# Nanobody mutations at a helical face of a bacterial acyl carrier protein

The nanobody covered a mostly helical surface of a bacterial acyl carrier protein, where hydrophobic side chains lay beside acidic ones. All structures and binding effects described here were predicted by a model, and experiments might show something different.

Target sequence: MAENVEVEKEIVSIISEISGFEEEEITPDKNFFEDLEVDSIKAIEITVALEKKFKISVRDEDIPNITTIKQAVDLVNNLLNAKES

Starting nanobody: QVQLQESGGGLVQTGGSLRLSCKASGRFERIVLDAWSRQAPGKQREFVASIWRATGITYYSGSVKGRFTVSRDNAKETVYLQMNDLKPEDSAVYYCAAYDLVYEGGETERVEYWGRGTQVTVSS

This is the structural model for those sequences.
């Protein structure tokens, strides 16, 4: 619970910086392409930022399929949990 | 270093077709996206099409959607742009690009590689 809240805050900050939208506009159900103007290049930038921040390795096939902030949070949490195992 | 080389450009009549190729050579770690861009004289370079390597998912600019098809032959390390129903406004130098994710010093970095371009000229 507390770990998920910290992860979400950090992800929202990253997406805000790359997309240019304010953090208050970035809610879990927002769609990267439709709501936040995240194209293929910005999706790569987000992936790089997530890998750096959380010290995780995102699978290449997952990059284009993550289309919401909730999906990004879930991915990061799943990868962090696998890393601790 | 990755080196990209475009080929297949040339002169074609309105309504014609061309297929561009972009061959990659050299050492790369994790190319995730291949893309095509173009630049006409006096204009800014613009995105044309891209393809994700792992999934084959493609994306096209509105000006070329339905007329151009991007594809990749992994065995040949070659990306293609099939251009159909060409119009004079498609005349430009076409560039390919590859986006590599390089793990260095404990961090991932995005590295862009660009080709030298190939000229496409569509006559009336």

Numbering ran sequentially along each chain, without an antibody numbering scheme. Every mutation was in the nanobody and was made on the running best, initially the starting design.

## Tyrosine in place of Arg30, isoleucine in place of Leu33 and tyrosine in place of Leu101

In CDR1, Arg30 formed a salt bridge with target Asp60 and a hydrogen bond to the Val58 backbone, while Leu33 lay against target Ser40 and Ile44. Leu101 in CDR3 grazed target Ile44 and Val48. The design came out far behind in the prediction. No reliable complex emerged, and no single mutation could be blamed.

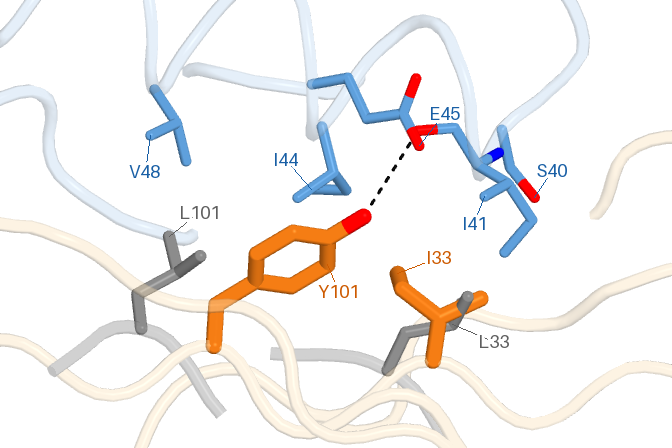
Tyrosine in place of Leu101 and isoleucine in place of Leu33 near target Ser40, Ile44 and Val48, with old side chains gray, new ones orange and target residues blue. Each close-up shows one of several predicted models, with close polar atoms joined by dashes; the text counts only contacts that most of the models share.

## Valine in place of Ser50

Ser50 in CDR2 only brushed target Ser40. Predicted binding was essentially unchanged, and the starting design stayed. Valine made the same faint contact, suggesting room for another small side chain.

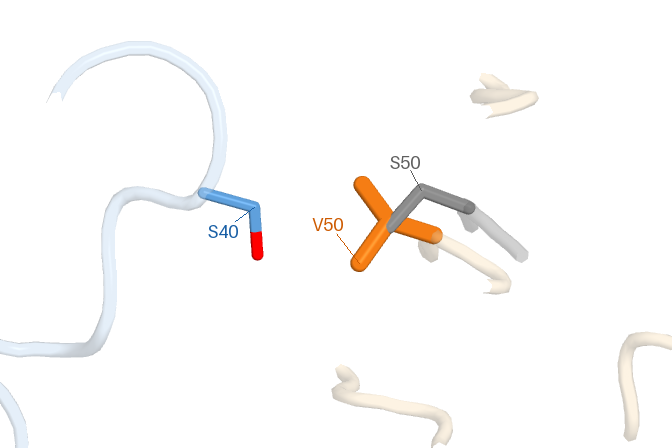
Valine in place of Ser50, beside target Ser40.

## Glycine in place of Val32

Val32 in CDR1 rested on target Ile44 and Asp60. This design ranked far worse and gave no dependable binding mode. Glycine probably removed needed hydrophobic packing and may also have loosened the loop.

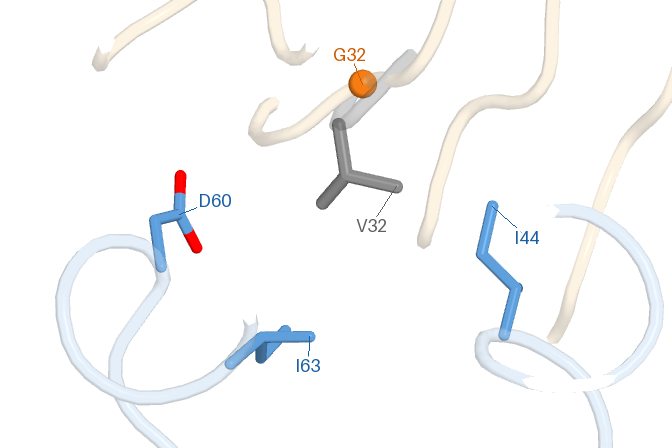
Glycine in place of Val32, near target Ile44, Asp60 and Ile63.

## Asparagine in place of Arg110

Arg110 in CDR3 leaned on target Ile44. Predicted binding was improved, and this design became the running best. Asparagine touched the same residue, so the contacts did not explain the gain; a neutral side chain may have suited this hydrophobic neighbor better.

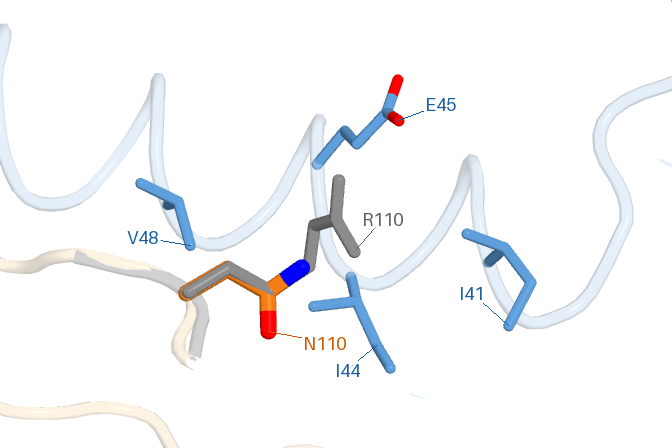
Asparagine in place of Arg110, near target Ile44, Glu45 and Val48.

## Leucine in place of Arg30 and glutamine in place of Leu33 and Trp52

Arg30 now paired with target Glu51 as well as Asp60 and still bonded to the Val58 backbone. Leu33 met target Ser40 and Ile44, and Trp52 in CDR2 covered target Ser40, Ala43, Ile44, Ile63 and Pro64. The design fell far behind in the prediction, with no convincing placement. Losing the charge while making hydrophobic contacts polar was a plausible combined cause.

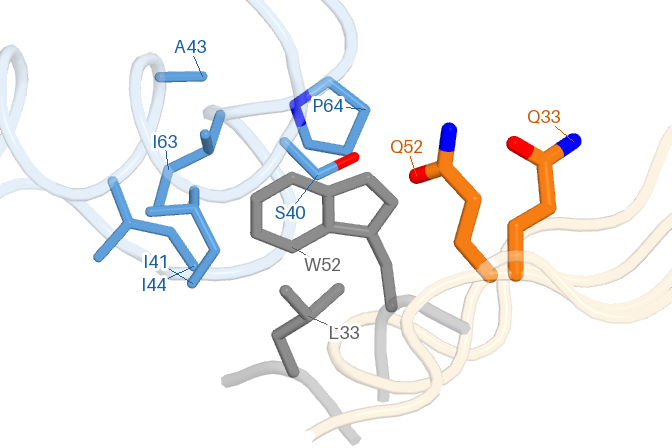
Glutamine in place of Trp52 and Leu33, near target Ser40, Ile44, Ile63 and Pro64.

## Glycine in place of Thr108

Thr108 in CDR3 lay against target Glu51 and hydrogen-bonded to it. Predicted binding was reduced. The glycine backbone bonded to target Lys52 instead, and nanobody Glu109 lost its salt bridge with that lysine. A side chain here may have steadied the loop.

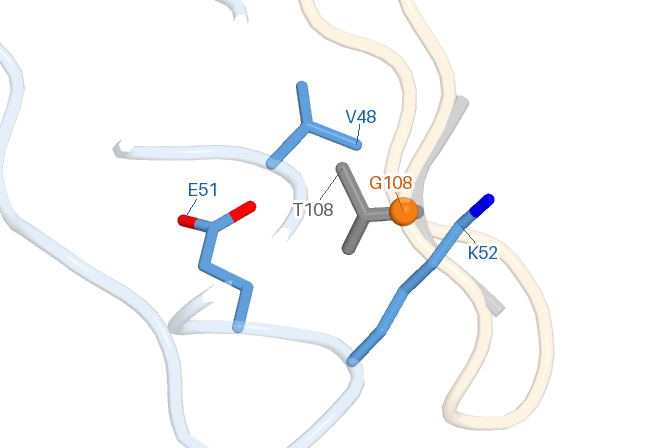
Glycine in place of Thr108, near target Glu51 and Lys52.

## Tyrosine in place of Asn110

Asn110 contacted target Ile44. The design ranked about the same, so asparagine stayed. Tyrosine spread across target Ile44, Glu45 and Val48 and hydrogen-bonded to Glu45, while framework Phe47 reached target Ile41. Arg30 lost its salt bridge with target Glu51, which may have offset these additions.

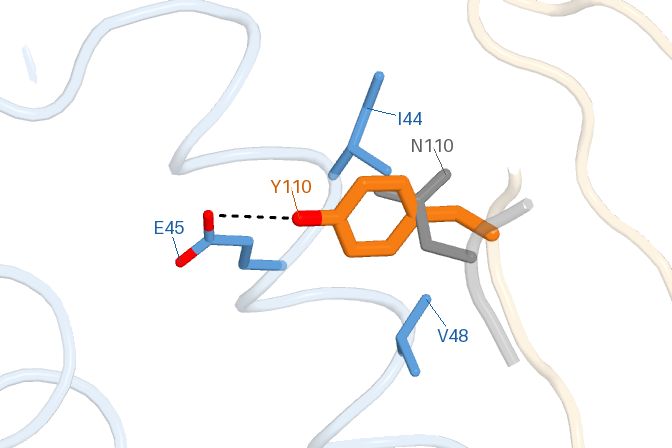
Tyrosine in place of Asn110, near target Ile44, Glu45 and Val48.

## Leucine in place of Trp52, valine in place of Tyr59 and tyrosine in place of Asn110

Trp52 spanned the target from Ser40 and Ile44 to Ile63 and Pro64. Tyr59 in CDR2 skimmed target Phe33, Ser40 and Pro64, and Asn110 met target Ile44. The design ranked far worse and could not be placed reliably. Because Tyr110 alone had been tolerated, suspicion fell on removing the CDR2 aromatic rings, although neither mutation was isolated.

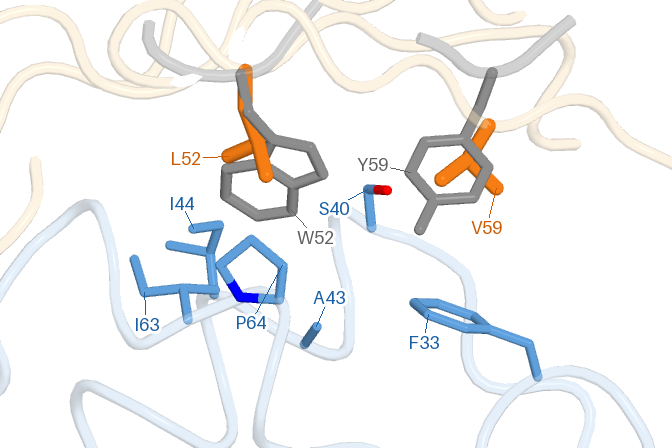
Leucine in place of Trp52 and valine in place of Tyr59, near target Phe33, Ser40, Ile44 and Pro64.

## Valine in place of Arg53, serine in place of Ala54 and arginine in place of Asn110

In CDR2, Arg53 had no lasting target contact, while Ala54 sat against target Asp60 and Glu61. Asn110 touched target Ile44. Predicted binding was greatly reduced, and no trustworthy complex formed. Restoring Arg110 undid an earlier gain, but the share of each mutation remained unknown.

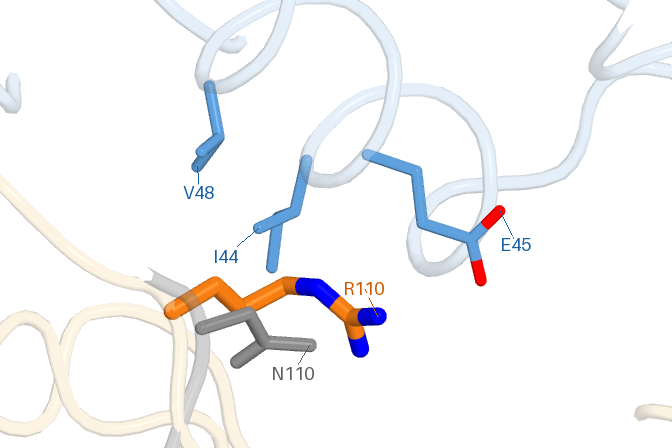
Arginine in place of Asn110, near target Ile44, Glu45 and Val48.

## Lysine in place of Thr108

Thr108 held its hydrogen bond to target Glu51. The design came out behind in the prediction. Lysine formed salt bridges with target Glu51 and Asp60 and bonded to the Val58 backbone, apparently competing with Arg30, which lost its links to Glu51 and Val58. Val32 also left target Ile44, and nanobody Glu112 approached the like-charged target Glu45. These costs seemingly outweighed the gains, which included a salt bridge from nanobody Glu107 to target Lys55.

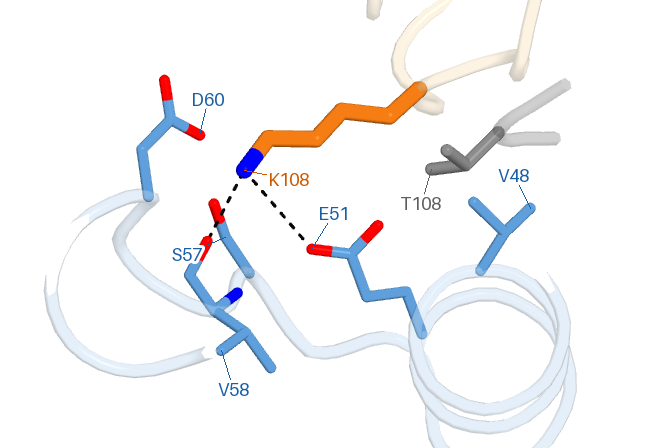
Lysine in place of Thr108, near target Glu51, Val58 and Asp60.

## Isoleucine in place of Thr108

The threonine again started against target Glu51. The design finished level in the prediction and was not kept. Isoleucine exchanged the hydrogen bond for packing against target Val48, Glu51 and Lys52, suggesting that an uncharged, branched side chain was sufficient.

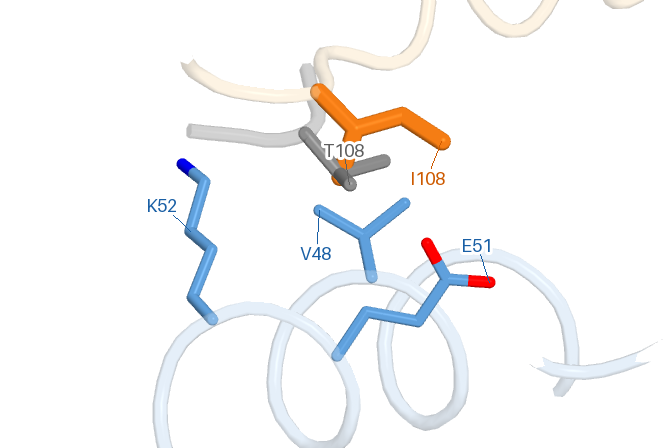
Isoleucine in place of Thr108, near target Val48, Glu51 and Lys52.

## Isoleucine in place of Tyr99

Tyr99 in CDR3 lay over target Ile41 and Ile44. The design came out far ahead in the prediction and became the running best. Isoleucine kept both partners, while nanobody Leu33 and Ala35 gained contact with target Ile41, and Phe47 with target Phe33. The smaller aliphatic side chain probably let the surfaces settle closer, outweighing the loss of Arg30's links to target Glu51 and Val58 and of Trp52's contact with target Ala43.

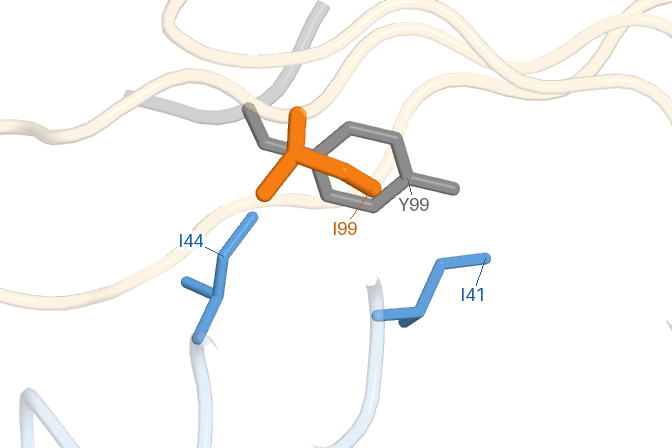
Isoleucine in place of Tyr99, near target Ile41 and Ile44.

## Methionine in place of Ala35

Ala35 in CDR1 abutted target Ile41. Predicted binding was sharply reduced. Methionine still touched Ile41 and nanobody Thr55 reached target Pro64, but Leu33 lost target Ile41 and Phe47 lost target Phe33 and Asp39. The longer side chain likely wedged the surfaces apart.

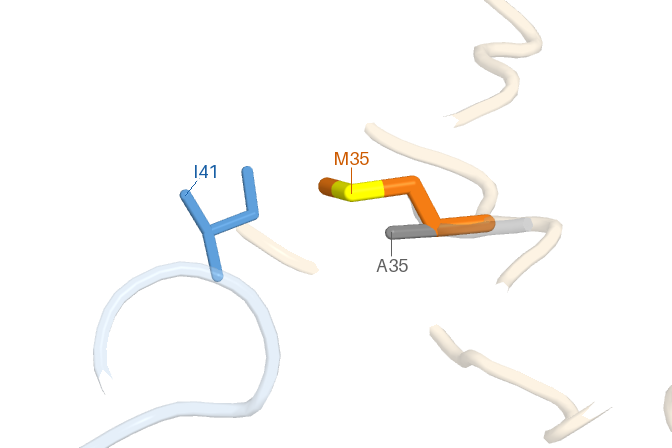
Methionine in place of Ala35, beside target Ile41.

## Isoleucine in place of Leu33

Leu33 now reached target Ser40, Ile41 and Ile44. This design ranked worse. Isoleucine retained Ser40 and Ile44 but missed Ile41, perhaps because branching nearer the backbone shortened its reach.

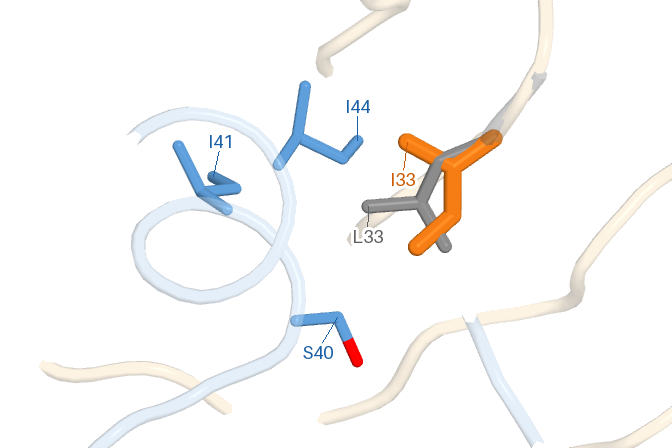
Isoleucine in place of Leu33, near target Ser40, Ile41 and Ile44.

## Tyrosine in place of Ala54, asparagine in place of Ile57 and tyrosine in place of Leu101

Ala54 met target Asp60 and Glu61, and Ile57 in CDR2 brushed target Pro64 and Asn65. Leu101 lightly touched target Ile44, Val48, Asp60 and Ile63. The design ranked far worse. Tyr101 packed against target Ile44 and Val48 and hydrogen-bonded to Glu51, but Tyr54 kept only Asp60, Asn57 merely grazed Pro64, and Arg30 stopped packing against Asp60. The added bulk may have disturbed the fit, though the mutations could not be separated.

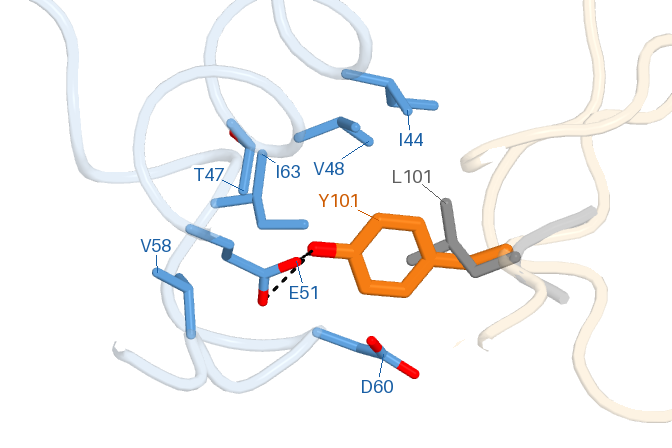
Tyrosine in place of Leu101, near target Ile44, Val48 and Glu51.

## Arginine in place of Ile99

Ile99 nestled against target Ile41 and Ile44. The design came out far behind in the prediction and lacked a credible binding mode. Burying a long, charged side chain against these isoleucines was probably too costly.

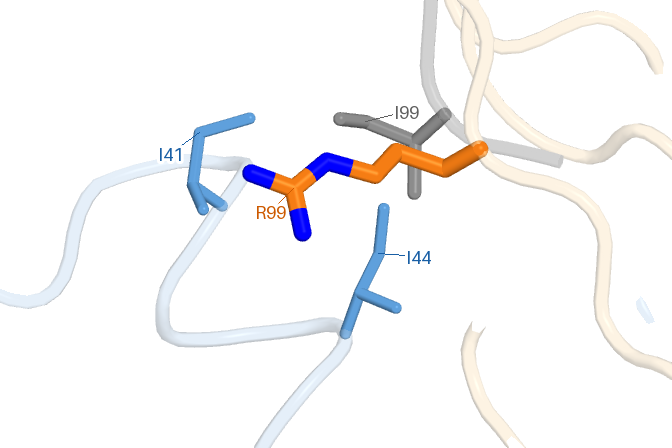
Arginine in place of Ile99, near target Ile41 and Ile44.

## Lysine in place of Ile31, phenylalanine in place of Trp52 and valine in place of Arg53

Neither Ile31 in CDR1 nor Arg53 touched the target consistently, whereas Trp52 covered target Ser40, Ile44, Ile63 and Pro64. The design ranked better and became the running best, carrying all three mutations forward. Phenylalanine kept the same partners, and Lys31 and Val53 made no steady contact. The contacts therefore left the gain unexplained, and no mutation could be credited alone.

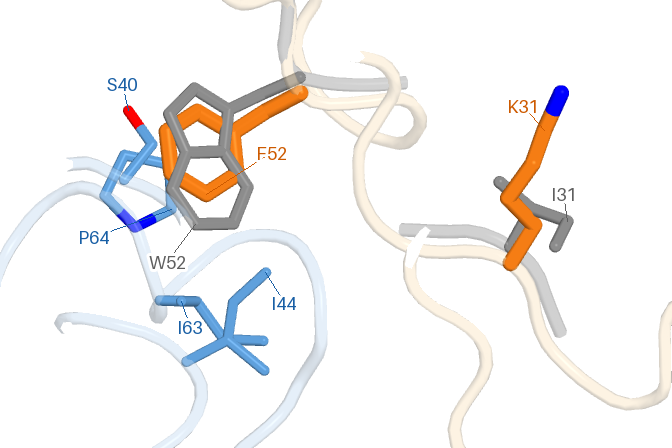
Phenylalanine in place of Trp52 and lysine in place of Ile31, with target Ser40, Ile44, Ile63 and Pro64.

## Arginine in place of Ser50

Ser50 by now hydrogen-bonded to target Ser40. Predicted binding was much reduced. Arginine formed a salt bridge with target Asp39 and pressed against Ile41, while Arg30 regained target Glu51 and Leu101 met target Val48. However, Leu33 and Ala35 lost target Ile41, and Val32 lost target Asp60. Arginine seemed too large for a site that had accepted valine.

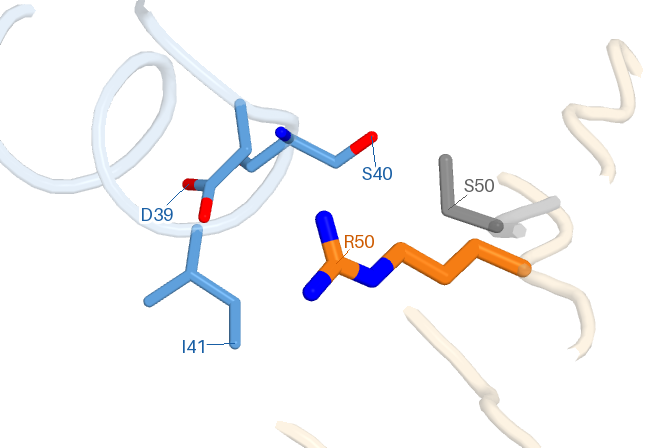
Arginine in place of Ser50, near target Asp39, Ser40 and Ile41.

## Aspartate in place of Tyr59

Tyr59 made only glancing contact with target Ser40, Pro64 and Thr67. Predicted binding was about unchanged, and tyrosine stayed. Aspartate hydrogen-bonded to target Ser40 without evident benefit, suggesting a tolerant, peripheral position.

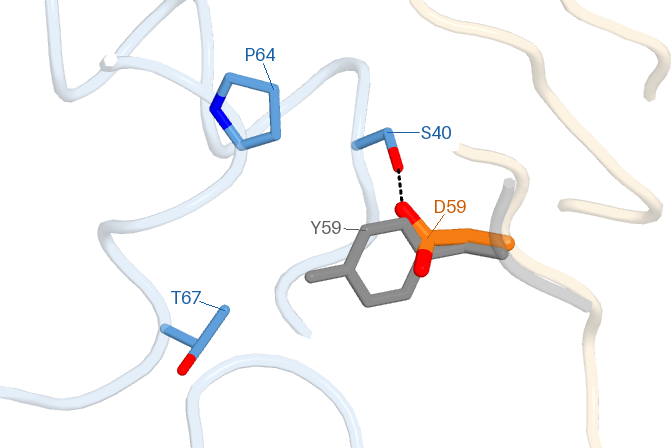
Aspartate in place of Tyr59, near target Ser40, Pro64 and Thr67.

## The overall best design

The best design carried lysine in place of Ile31, phenylalanine in place of Trp52, valine in place of Arg53, isoleucine in place of Tyr99 and asparagine in place of Arg110. It ranked far better than the start, with a confidently predicted interface.

Final nanobody: QVQLQESGGGLVQTGGSLRLSCKASGRFERKVLDAWSRQAPGKQREFVASIFVATGITYYSGSVKGRFTVSRDNAKETVYLQMNDLKPEDSAVYYCAAIDLVYEGGETENVEYWGRGTQVTVSS

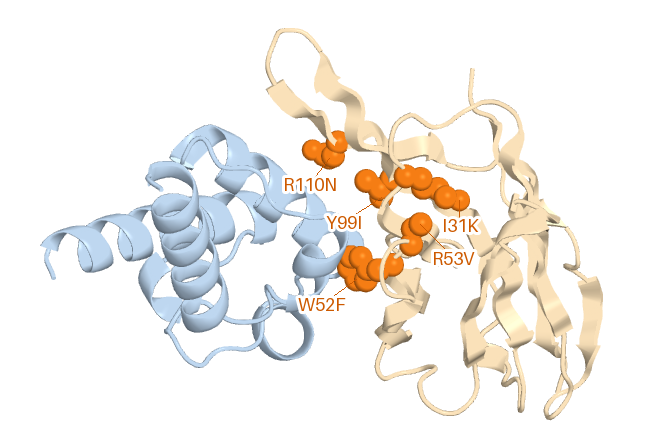
The final complex, with the target pale blue, the nanobody pale orange and side chains differing from the start as orange spheres.

## What the predictions favored against this target

The predictions favored a close hydrophobic fit around target Ile41 and Ile44, supplied by nanobody Val32, Leu33, a small Ala35 and an aliphatic Ile99. An aromatic ring at nanobody position 52 covered target Ser40, Ile44, Ile63 and Pro64 in every running best, although its replacement was never tested alone.

At the rim, nanobody Arg30 paired with target Asp60, and nanobody Glu109 with target Lys52. The predictions preferred a small residue at nanobody position 50, threonine or isoleucine at 108 and a neutral residue at 110, while position 59 accepted tyrosine or aspartate.

They disfavored glycine at nanobody positions 32 and 108, isoleucine at 33, long side chains at 35 and 50, and arginine at 99. Although the target was acidic, the salt bridges added by Arg50 and Lys108 came with disturbed packing and weaker predicted binding.